# A minibinder on the strands of a DUF4853 protein

A protein surface that mixes hydrocarbon with charge poses an awkward problem. Covering its nonpolar side chains releases water favorably, but covering their polar neighbors takes away hydrogen bonds that a partner must replace. The site studied here, on a DUF4853 domain-containing protein from Micrococcales, was such a surface, with aromatic, aliphatic, acidic and basic residues sharing a set of strands and adjoining loops.

Target sequence: MLLSGCAPAAPDSTRNLTWEDAKSDAQAMERELAALIPPDVVVSIRQKPTGTLFSCDGVGYRWLGSTTVTVISGTTIESIVRDIEAQYQHSRFTTSTRMTLAGFFELDLRSPATTESYLIGENVEGSIWIDSSSACFTLPEGVYPGGDF

Starting minibinder, 70 residues: MLTKEEYLEALEELKEELKEKNSDEIFNRFQGGQITLEEFMEFIKKKLKPDEEEYENIEKFLKEDLELNQ

A model of the two together, with the target as the first chain:
Amino acid sequence: MLLSGCAPAAPDSTRNLTWEDAKSDAQAMERELAALIPPDVVVSIRQKPTGTLFSCDGVGYRWLGSTTVTVISGTTIESIVRDIEAQYQHSRFTTSTRMTLAGFFELDLRSPATTESYLIGENVEGSIWIDSSSACFTLPEGVYPGGDF
Amino acid sequence: MLTKEEYLEALEELKEELKEKNSDEIFNRFQGGQITLEEFMEFIKKKLKPDEEEYENIEKFLKEDLELNQ
Repeated sequence: MLLSGCAPAAPDSTRNLTWEDAKSDAQAMERELAALIPPDVVVSIRQKPTGTLFSCDGVGYRWLGSTTVTVISGTTIESIVRDIEAQYQHSRFTTSTRMTLAGFFELDLRSPATTESYLIGENVEGSIWIDSSSACFTLPEGVYPGGDF
Repeated sequence: MLTKEEYLEALEELKEELKEKNSDEIFNRFQGGQITLEEFMEFIKKKLKPDEEEYENIEKFLKEDLELNQ
């Protein structure tokens, strides 16, 4: 029986991050953010099961994922996104906002420590997209970085 | 030089092509600063497989987009 040694405690474990852990962490943040949307307006939540790898600093990679929350007609999505912004004002994330060319309000939660980024906003009418970019990790030798992860 | 209307139509066309490849969120990430123009163009090359002229036109178009929104 392995009763000891199973408790992770390293605050800097992200430097030895696997792609599986980076994906798991990013997907957990996508779910955390989706859960801040008032449940009485939520029609559905769809988290993509796979994502795409992009390079980090030339030698590492980051995992990019997405969760879509469909809301009922007439929902004021900008108010929801502003409420989420307010909840992260003294968090590990720096917040910034912009208006997209389509006129949608978009929030970026960016971690200066890990370079994680989460974009939250309306992409099409009636949908809130939560687009994640993970902390950087190294990929094992021989693993092709293209395709689905 | 494109008019604003021509620019917006070209953006919608690009977004529709990406949507057909289940990749429309990548454009949002580019506009939102999660990926660079170089990274976005590399993704476009792989996913949409444009010929050389189409690739250069898309890149030029997106550089103008960055200037308009800066």

All structures and binding effects described here were computed, and would need to be confirmed by experiment. Each step applied one or more mutations to the incumbent, the best design up to that point. Mutations always refer to the binder.

## Helix 2 and the following loop

In the starting model, the binder's second helix lay against the target's strands. Binder I26 in that helix, I35 in the following loop, and E39 and F43 in helix 3 gathered around target F54.

In step 1, incorporating Q34N/I35F/K46A was predicted to reduce affinity greatly, and the starting design stayed. Binder Q34 had hydrogen-bonded to target R62, S117 and the backbone of D131, while binder K46, in helix 3, had no lasting contact. The variant could not be placed on the target with confidence. A shorter amide at 34 or a bulky ring at 35 may have spoiled the fit of the loop, but the mutations were not tested separately.

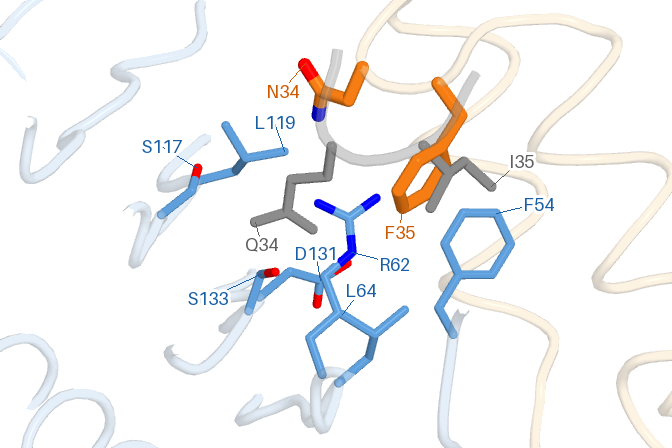
Q34N/I35F near target F54, R62, S117 and D131, with old side chains in gray, new ones in orange and target residues in blue. These views use one predicted model apiece and draw its polar contacts as dashes; the text follows the consensus of the predictions, so the two can differ.

In step 2, introducing I26L raised predicted binding by a large margin, and the variant became the incumbent. Leucine rested on target F54 just as isoleucine had. Elsewhere, binder E25 gained packing against target D131, the backbone of binder N22 hydrogen-bonded to target K48, and binder K47 bonded to the backbone of target G146. Leucine branches farther from the main chain and suits a helix better than its isomer, which may have let helix 2 settle more closely.

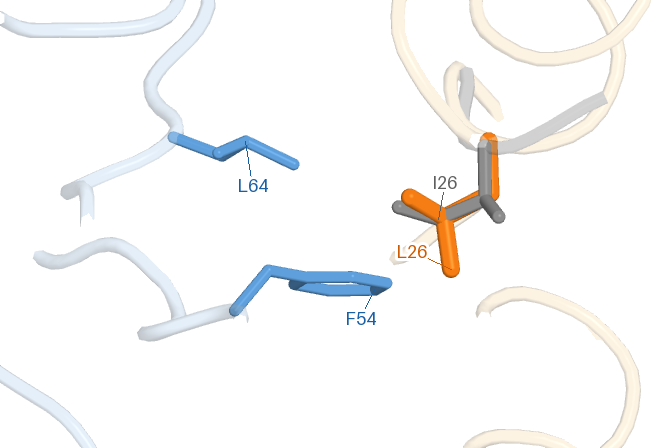
I26L beside target F54 and L64.

In step 3, E25Y was judged likely to be strongly detrimental to binding relative to the incumbent, and was not kept. Binder E25, in helix 2, had formed a salt bridge with target K48. Tyrosine instead lay against target K48, S66 and W129 and hydrogen-bonded to the backbone of L64. The binder shifted, gaining some contacts through its loop and helix 3, but its R29 lost hydrogen bonds to the backbones of target G65 and S132, and its N28 let go of target E106. The ring apparently fitted at its neighbors' expense.

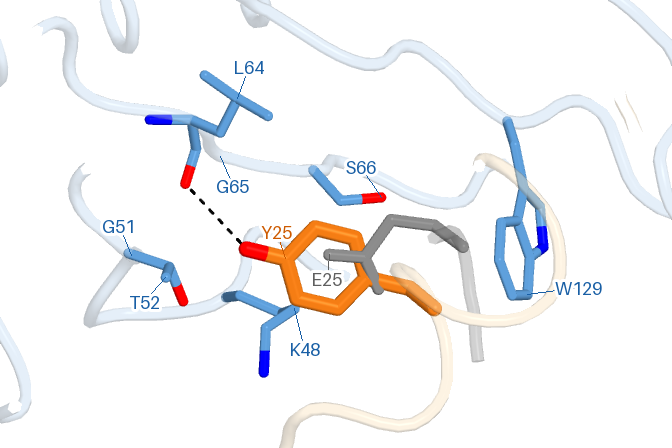
E25Y among target K48, L64, S66 and W129.

In step 4, incorporating E25Y/R29L/E39D boosted predicted affinity, and all three mutations were carried forward. Binder Y25 now contacted target K48, L64, G65, S66 and W129, with hydrogen bonds to the side chain of T52 and the backbones of T52 and L64. One helical turn away, binder L29 gave up arginine's hydrogen bonds and nestled against target L64, L119 and D131. Binder D39 still touched target F54 but lost the salt bridge to R62. Since tyrosine alone had fared badly, one or both companions changed the balance. Leucine was the more plausible, as it sat nearby and had no side-chain hydrogen bonds to keep aligned.

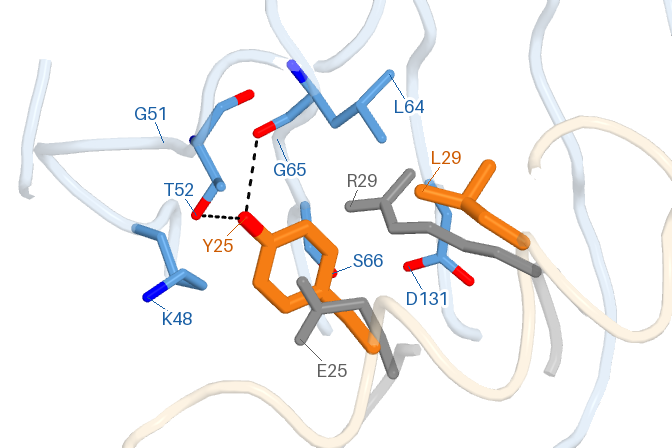
E25Y/R29L with target K48, T52, L64, G65 and D131.

## Positions 25 and 26 against the strands

In step 5, introducing L26N/F43P/L68F was predicted to lower binding sharply, and the incumbent stood. Binder L26 had covered target F54 and L64, binder F43 had met target T52 and F54, and binder L68, in helix 4, had touched target L101. No reliable bound arrangement emerged. A polar amide on a nonpolar patch and a proline within helix 3 were both plausible causes.

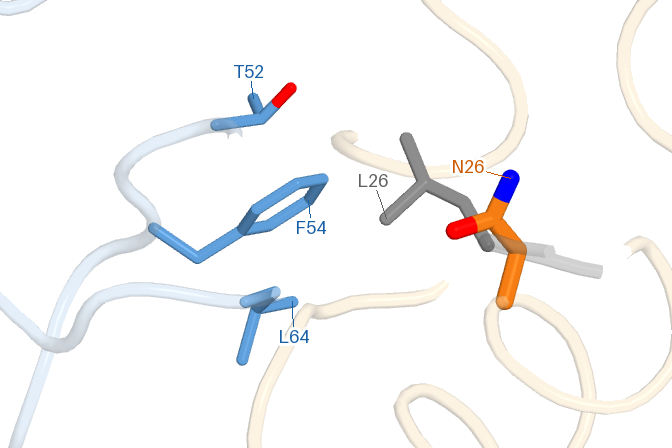
L26N, laid onto the earlier design's pose, near target T52, F54 and L64.

In step 6, L26P was expected to be highly detrimental compared with the incumbent, and was discarded. Proline still reached target F54 but not L64, and binder Y25 lost both its packing on target W129 and its bond to the L64 backbone. A new hydrogen bond from binder Q34 to target D108 did not compensate. Proline lacks the amide hydrogen used in helical bonding, so it probably distorted this stretch and displaced the adjacent tyrosine.

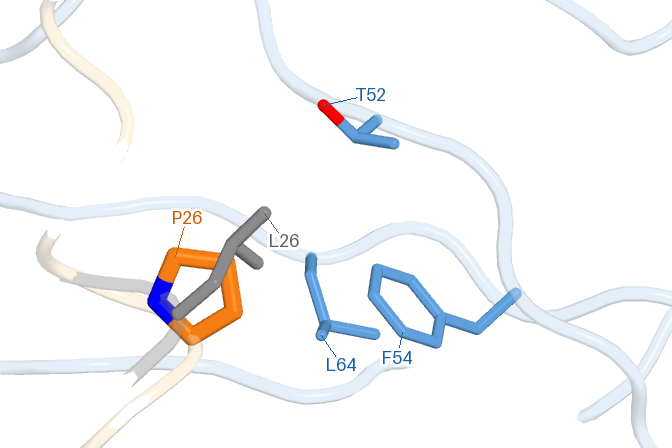
L26P next to target T52, F54 and L64.

In step 7, incorporating Y25D cut computed affinity steeply, so tyrosine stayed. Aspartate restored a salt bridge to target K48 and still touched S66 and W129, but the contacts with target T52, L64 and G65 disappeared. It also brought a negative charge close to target D131. The ion pair seemingly could not repay that repulsion and the loss of the ring.

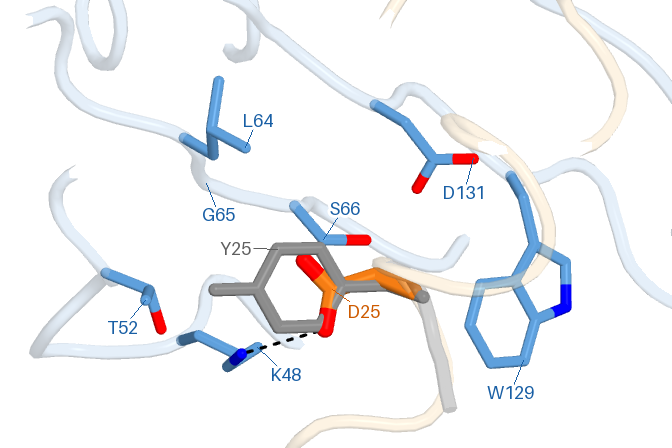
Y25D with target K48, S66, W129 and D131.

In step 8, introducing K15V/Y25Q/N28D greatly lowered modelled binding, and the set was dropped. Binder K15, in helix 1, had only grazed target N123, whereas binder N28, in helix 2, had leaned on N123 and hydrogen-bonded to target D131. The variant's position on the target was uncertain. Removing the ring while setting an acid opposite another acid could account for the result, although neither effect was isolated here.

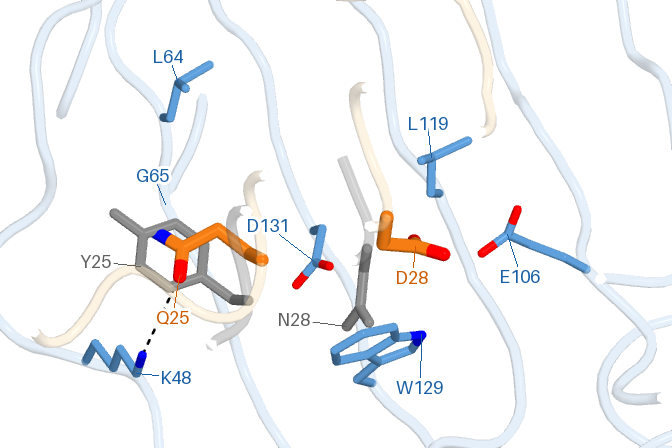
Y25Q/N28D near target K48, E106, W129 and D131.

In step 9, Y25E appeared likely to be very harmful to binding, and the incumbent remained. The tyrosine's packing and hydrogen bonds were removed, and no dependable complex was obtained. Yet glutamate had been the original residue, and had outperformed tyrosine when the binder carried R29 and E39. The preference at position 25 evidently reversed with its surroundings.

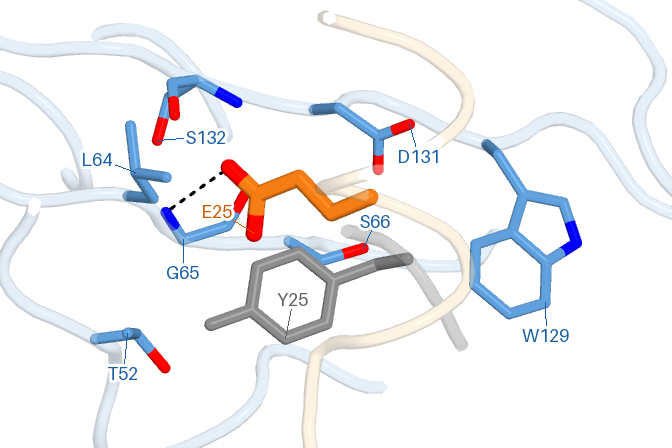
Y25E among target T52, L64, W129 and D131.

In step 10, incorporating L26F was predicted to reduce affinity severely, and leucine was retained. Leucine had fitted against target F54 and L64, whereas the phenylalanine variant found no convincing placement. Hydrophobicity alone did not appear sufficient, and the rigid ring was probably too large or poorly shaped for the space.

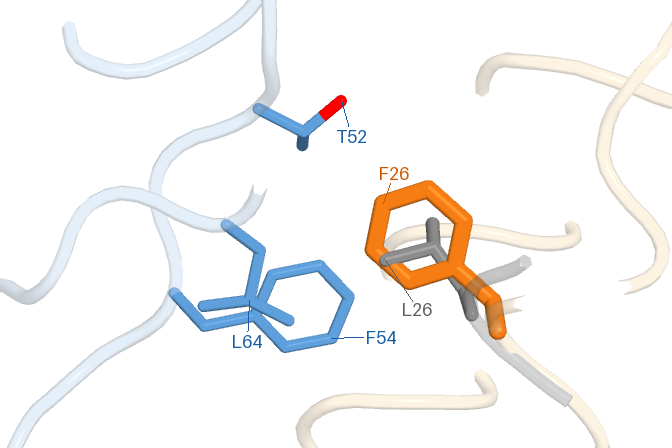
L26F beside target T52, F54 and L64.

## The surface around target L119 and L101

In step 11, introducing L29T/D39F/F40V lowered expected binding substantially, and none of the mutations was kept. Binder L29 had spanned target L64, L119 and D131. In helix 3, binder D39 had rested on target F54, which binder F40 only brushed. With no trustworthy model of the complex, the cause stayed open. Threonine may have covered the target leucines poorly, or the other mutations may have disturbed the packing of helix 3.

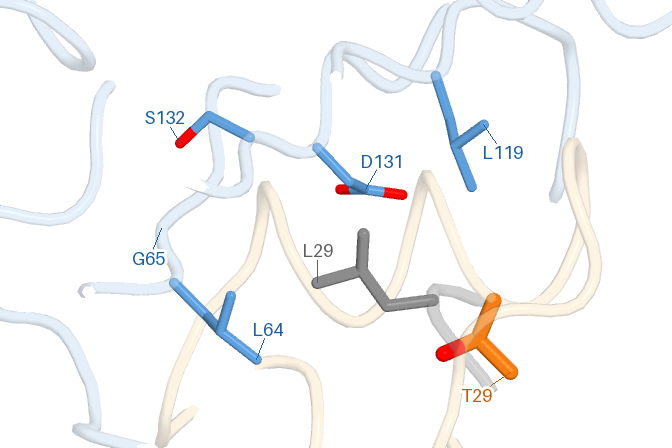
L29T, laid onto the earlier design's pose, with target L64, L119 and D131.

In step 12, N69L was judged likely to be detrimental relative to the incumbent, and was set aside. Binder N69, in helix 4, had both touched target L101 and hydrogen-bonded to its backbone. Leucine preserved only the packing. This suggested that the polar contact was worth more than added hydrocarbon, even beside a hydrophobic target residue.

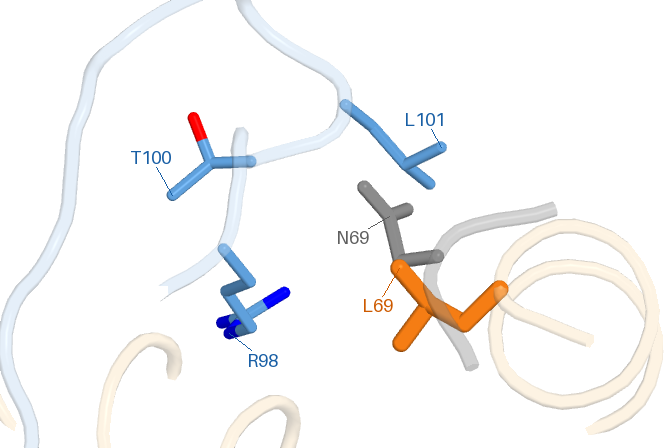
N69L near target R98, T100 and L101.

In step 13, incorporating Y25T/G32D/D39L brought a large fall in predicted affinity, leaving the incumbent in place. Binder G32, in helix 2, had sat just within reach of target R98, D108, R110 and L119. The variant had no well-defined binding mode. Threonine was presumably too short to replace the tyrosine's contacts, and aspartate at 32 could have been crowded or repelled by target D108. The effect of leucine at 39, opposite target F54, could not be separated.

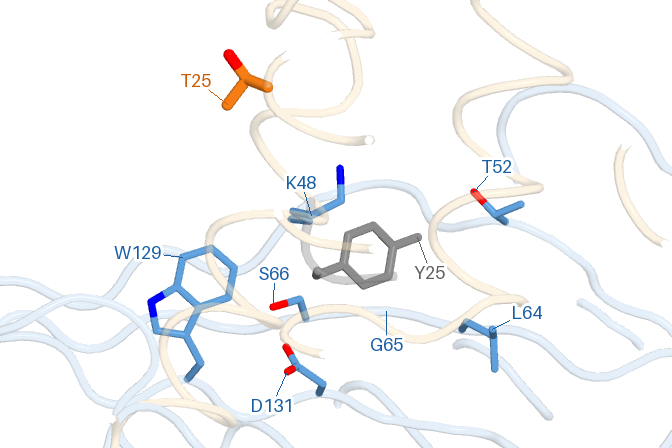
Y25T, laid onto the earlier design's pose, among target K48, T52, L64 and W129.

In step 14, introducing L29I/G32S/I35V lowered computed binding, and the variant was not adopted. Binder S32 gained contact with target L119, but binder I29 lost it, and binder V35 kept target F54 while falling short of L64. Binder Y25 also lost a hydrogen bond to target T52. Thinner coverage of the target leucines may have outweighed new contacts made by binder L26, Q34 and F40.

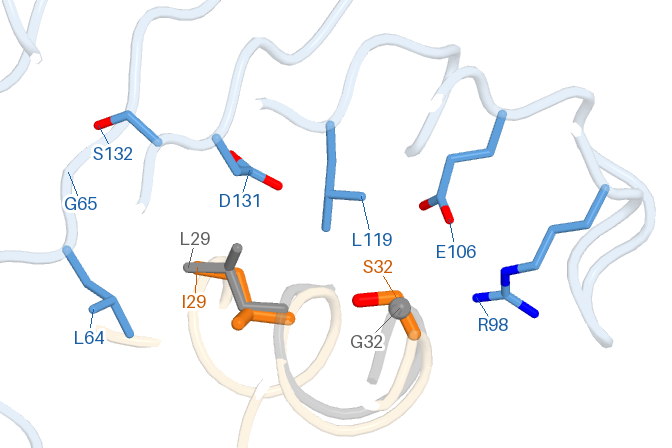
L29I/G32S with target L64, R98, L119 and D131.

## The charged rim and its neighbors

In step 15, N22D/G32A/Q34K was predicted to be beneficial for binding, and the variant became the incumbent. Binder D22, in the loop before helix 2, kept its backbone hydrogen bond to target K48 and added salt bridges with R46 and K48. Binder A32 laid its methyl group on target L119. Binder K34 preserved hydrogen bonds to target R62 and S117 and paired with D108, although it also approached the positive R110. Farther off, binder K47 formed a salt bridge with target D148. Better charge matching and snugger packing were both reasonable explanations, and no single mutation could take the credit.

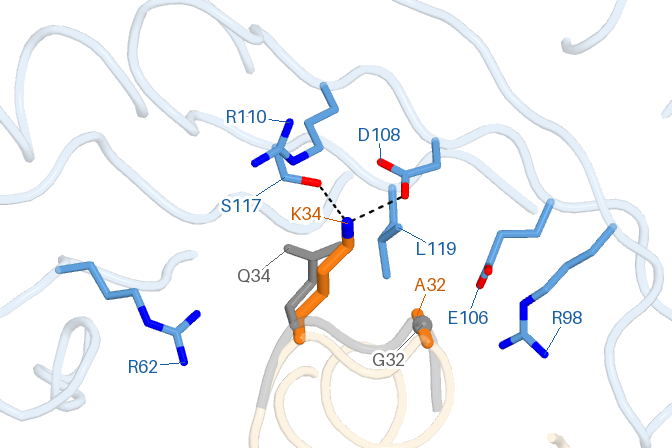
Q34K/G32A near target R62, D108, R110, S117 and L119.

In step 16, incorporating K15R/F43E/K46N reduced modelled affinity, and the incumbent held. Binder K15 and K46 had lightly touched target N123 and Y144, respectively, and their replacements made no stable contact. Binder E43 stayed on target F54 but lost T52. Binder N28 also parted from target N123, and binder K47 from target D148. Exchanging an aromatic ring for a carboxylate beside target F54 was the most obvious chemical cost, though perhaps not the only one.

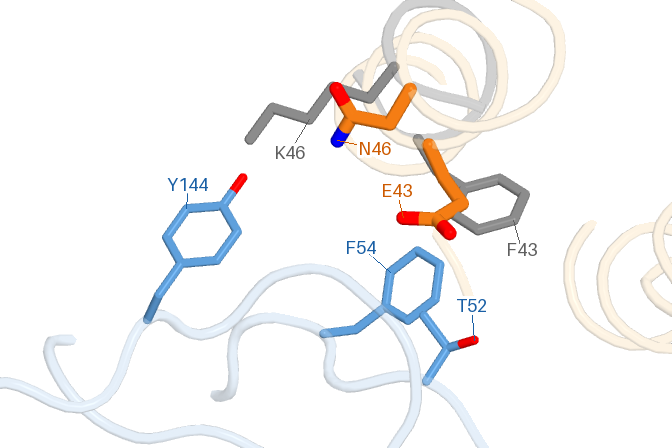
F43E/K46N with target T52, F54 and Y144.

In step 17, introducing D22Q/L26Y/L29H was expected to lower binding drastically, and the set was rejected. Binder Q22 lost the salt bridges to target R46 and K48. Binder Y26 and H29 retained the leucines' packing partners and even added hydrogen bonds, to target T52 and the S132 backbone respectively. However, binder Y25 lost its own bond to target T52, and binder N28 and D39 lost packing. The new polar contacts apparently did not offset the missing ion pairs and disturbed neighbors.

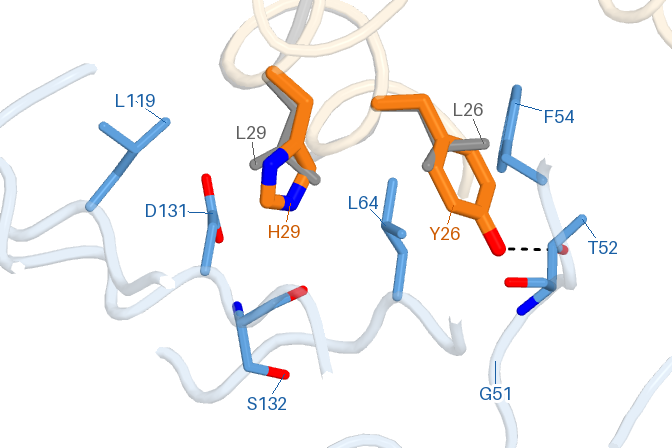
L29H/L26Y among target T52, F54, L64, L119 and S132.

In step 18, Y25F/Q31R/K34W was judged likely to be strongly detrimental relative to the incumbent, and was not kept. Phenylalanine lacked the hydroxyl that let binder Y25 bond to target T52 and the L64 backbone. Tryptophan at 34 could not form a salt bridge with target D108, and arginine at 31, in helix 2, put a positive charge where glutamine had skimmed target R98. The complex could not be modelled with confidence, so each explanation remained conjecture.

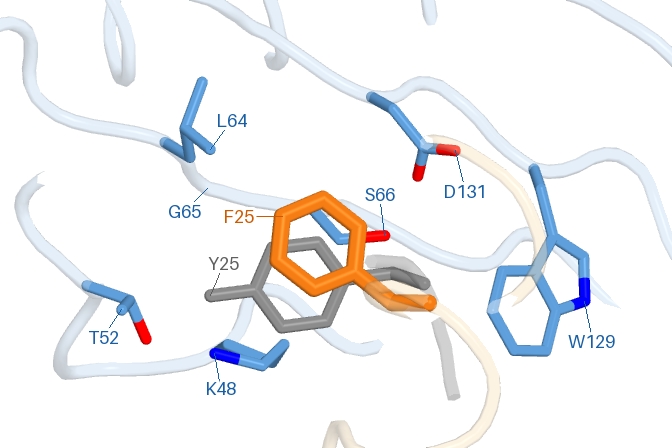
Y25F beside target K48, T52, L64 and W129.

## The whole interface

The best design overall came from step 15 and carried N22D/E25Y/I26L/R29L/G32A/Q34K/E39D. It was predicted to bind far better than the starting design, and its interface was modelled with confidence.

Final sequence: MLTKEEYLEALEELKEELKEKDSDYLFNLFQAGKITLEDFMEFIKKKLKPDEEEYENIEKFLKEDLELNQ

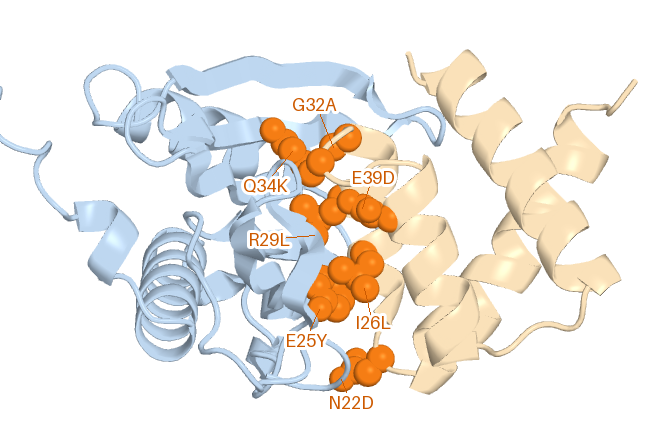
The whole final complex, with the target in pale blue, the binder in pale orange and side chains that differ from the start as orange spheres.

The predictions favored a closely fitted, mostly nonpolar center. Binder L26, L29, A32, I35 and F43 together covered target F54, L64 and L119. The clearest preference was for leucine at 26, which far surpassed isoleucine, proline and phenylalanine in single exchanges. At 25, tyrosine combined ring packing on target K48 and W129 with hydrogen bonds to T52 and the L64 backbone, but it was favored only once R29L/E39D accompanied it.

Around that center, the predictions favored complementary polar groups: an acid at binder position 22 facing target R46 and K48, lysines at 34 and 47 facing target D108 and D148, and amides at 28, near target N123 and D131, and at 69, near target R98 and L101. Of these, only position 69 was tested alone. The predictions argued against proline in the contacting helices, aromatic bulk at 26, smaller polar replacements for the established tyrosine and leucine at 69. Less directly, they also argued against reducing the hydrocarbon that covered target F54 and L64.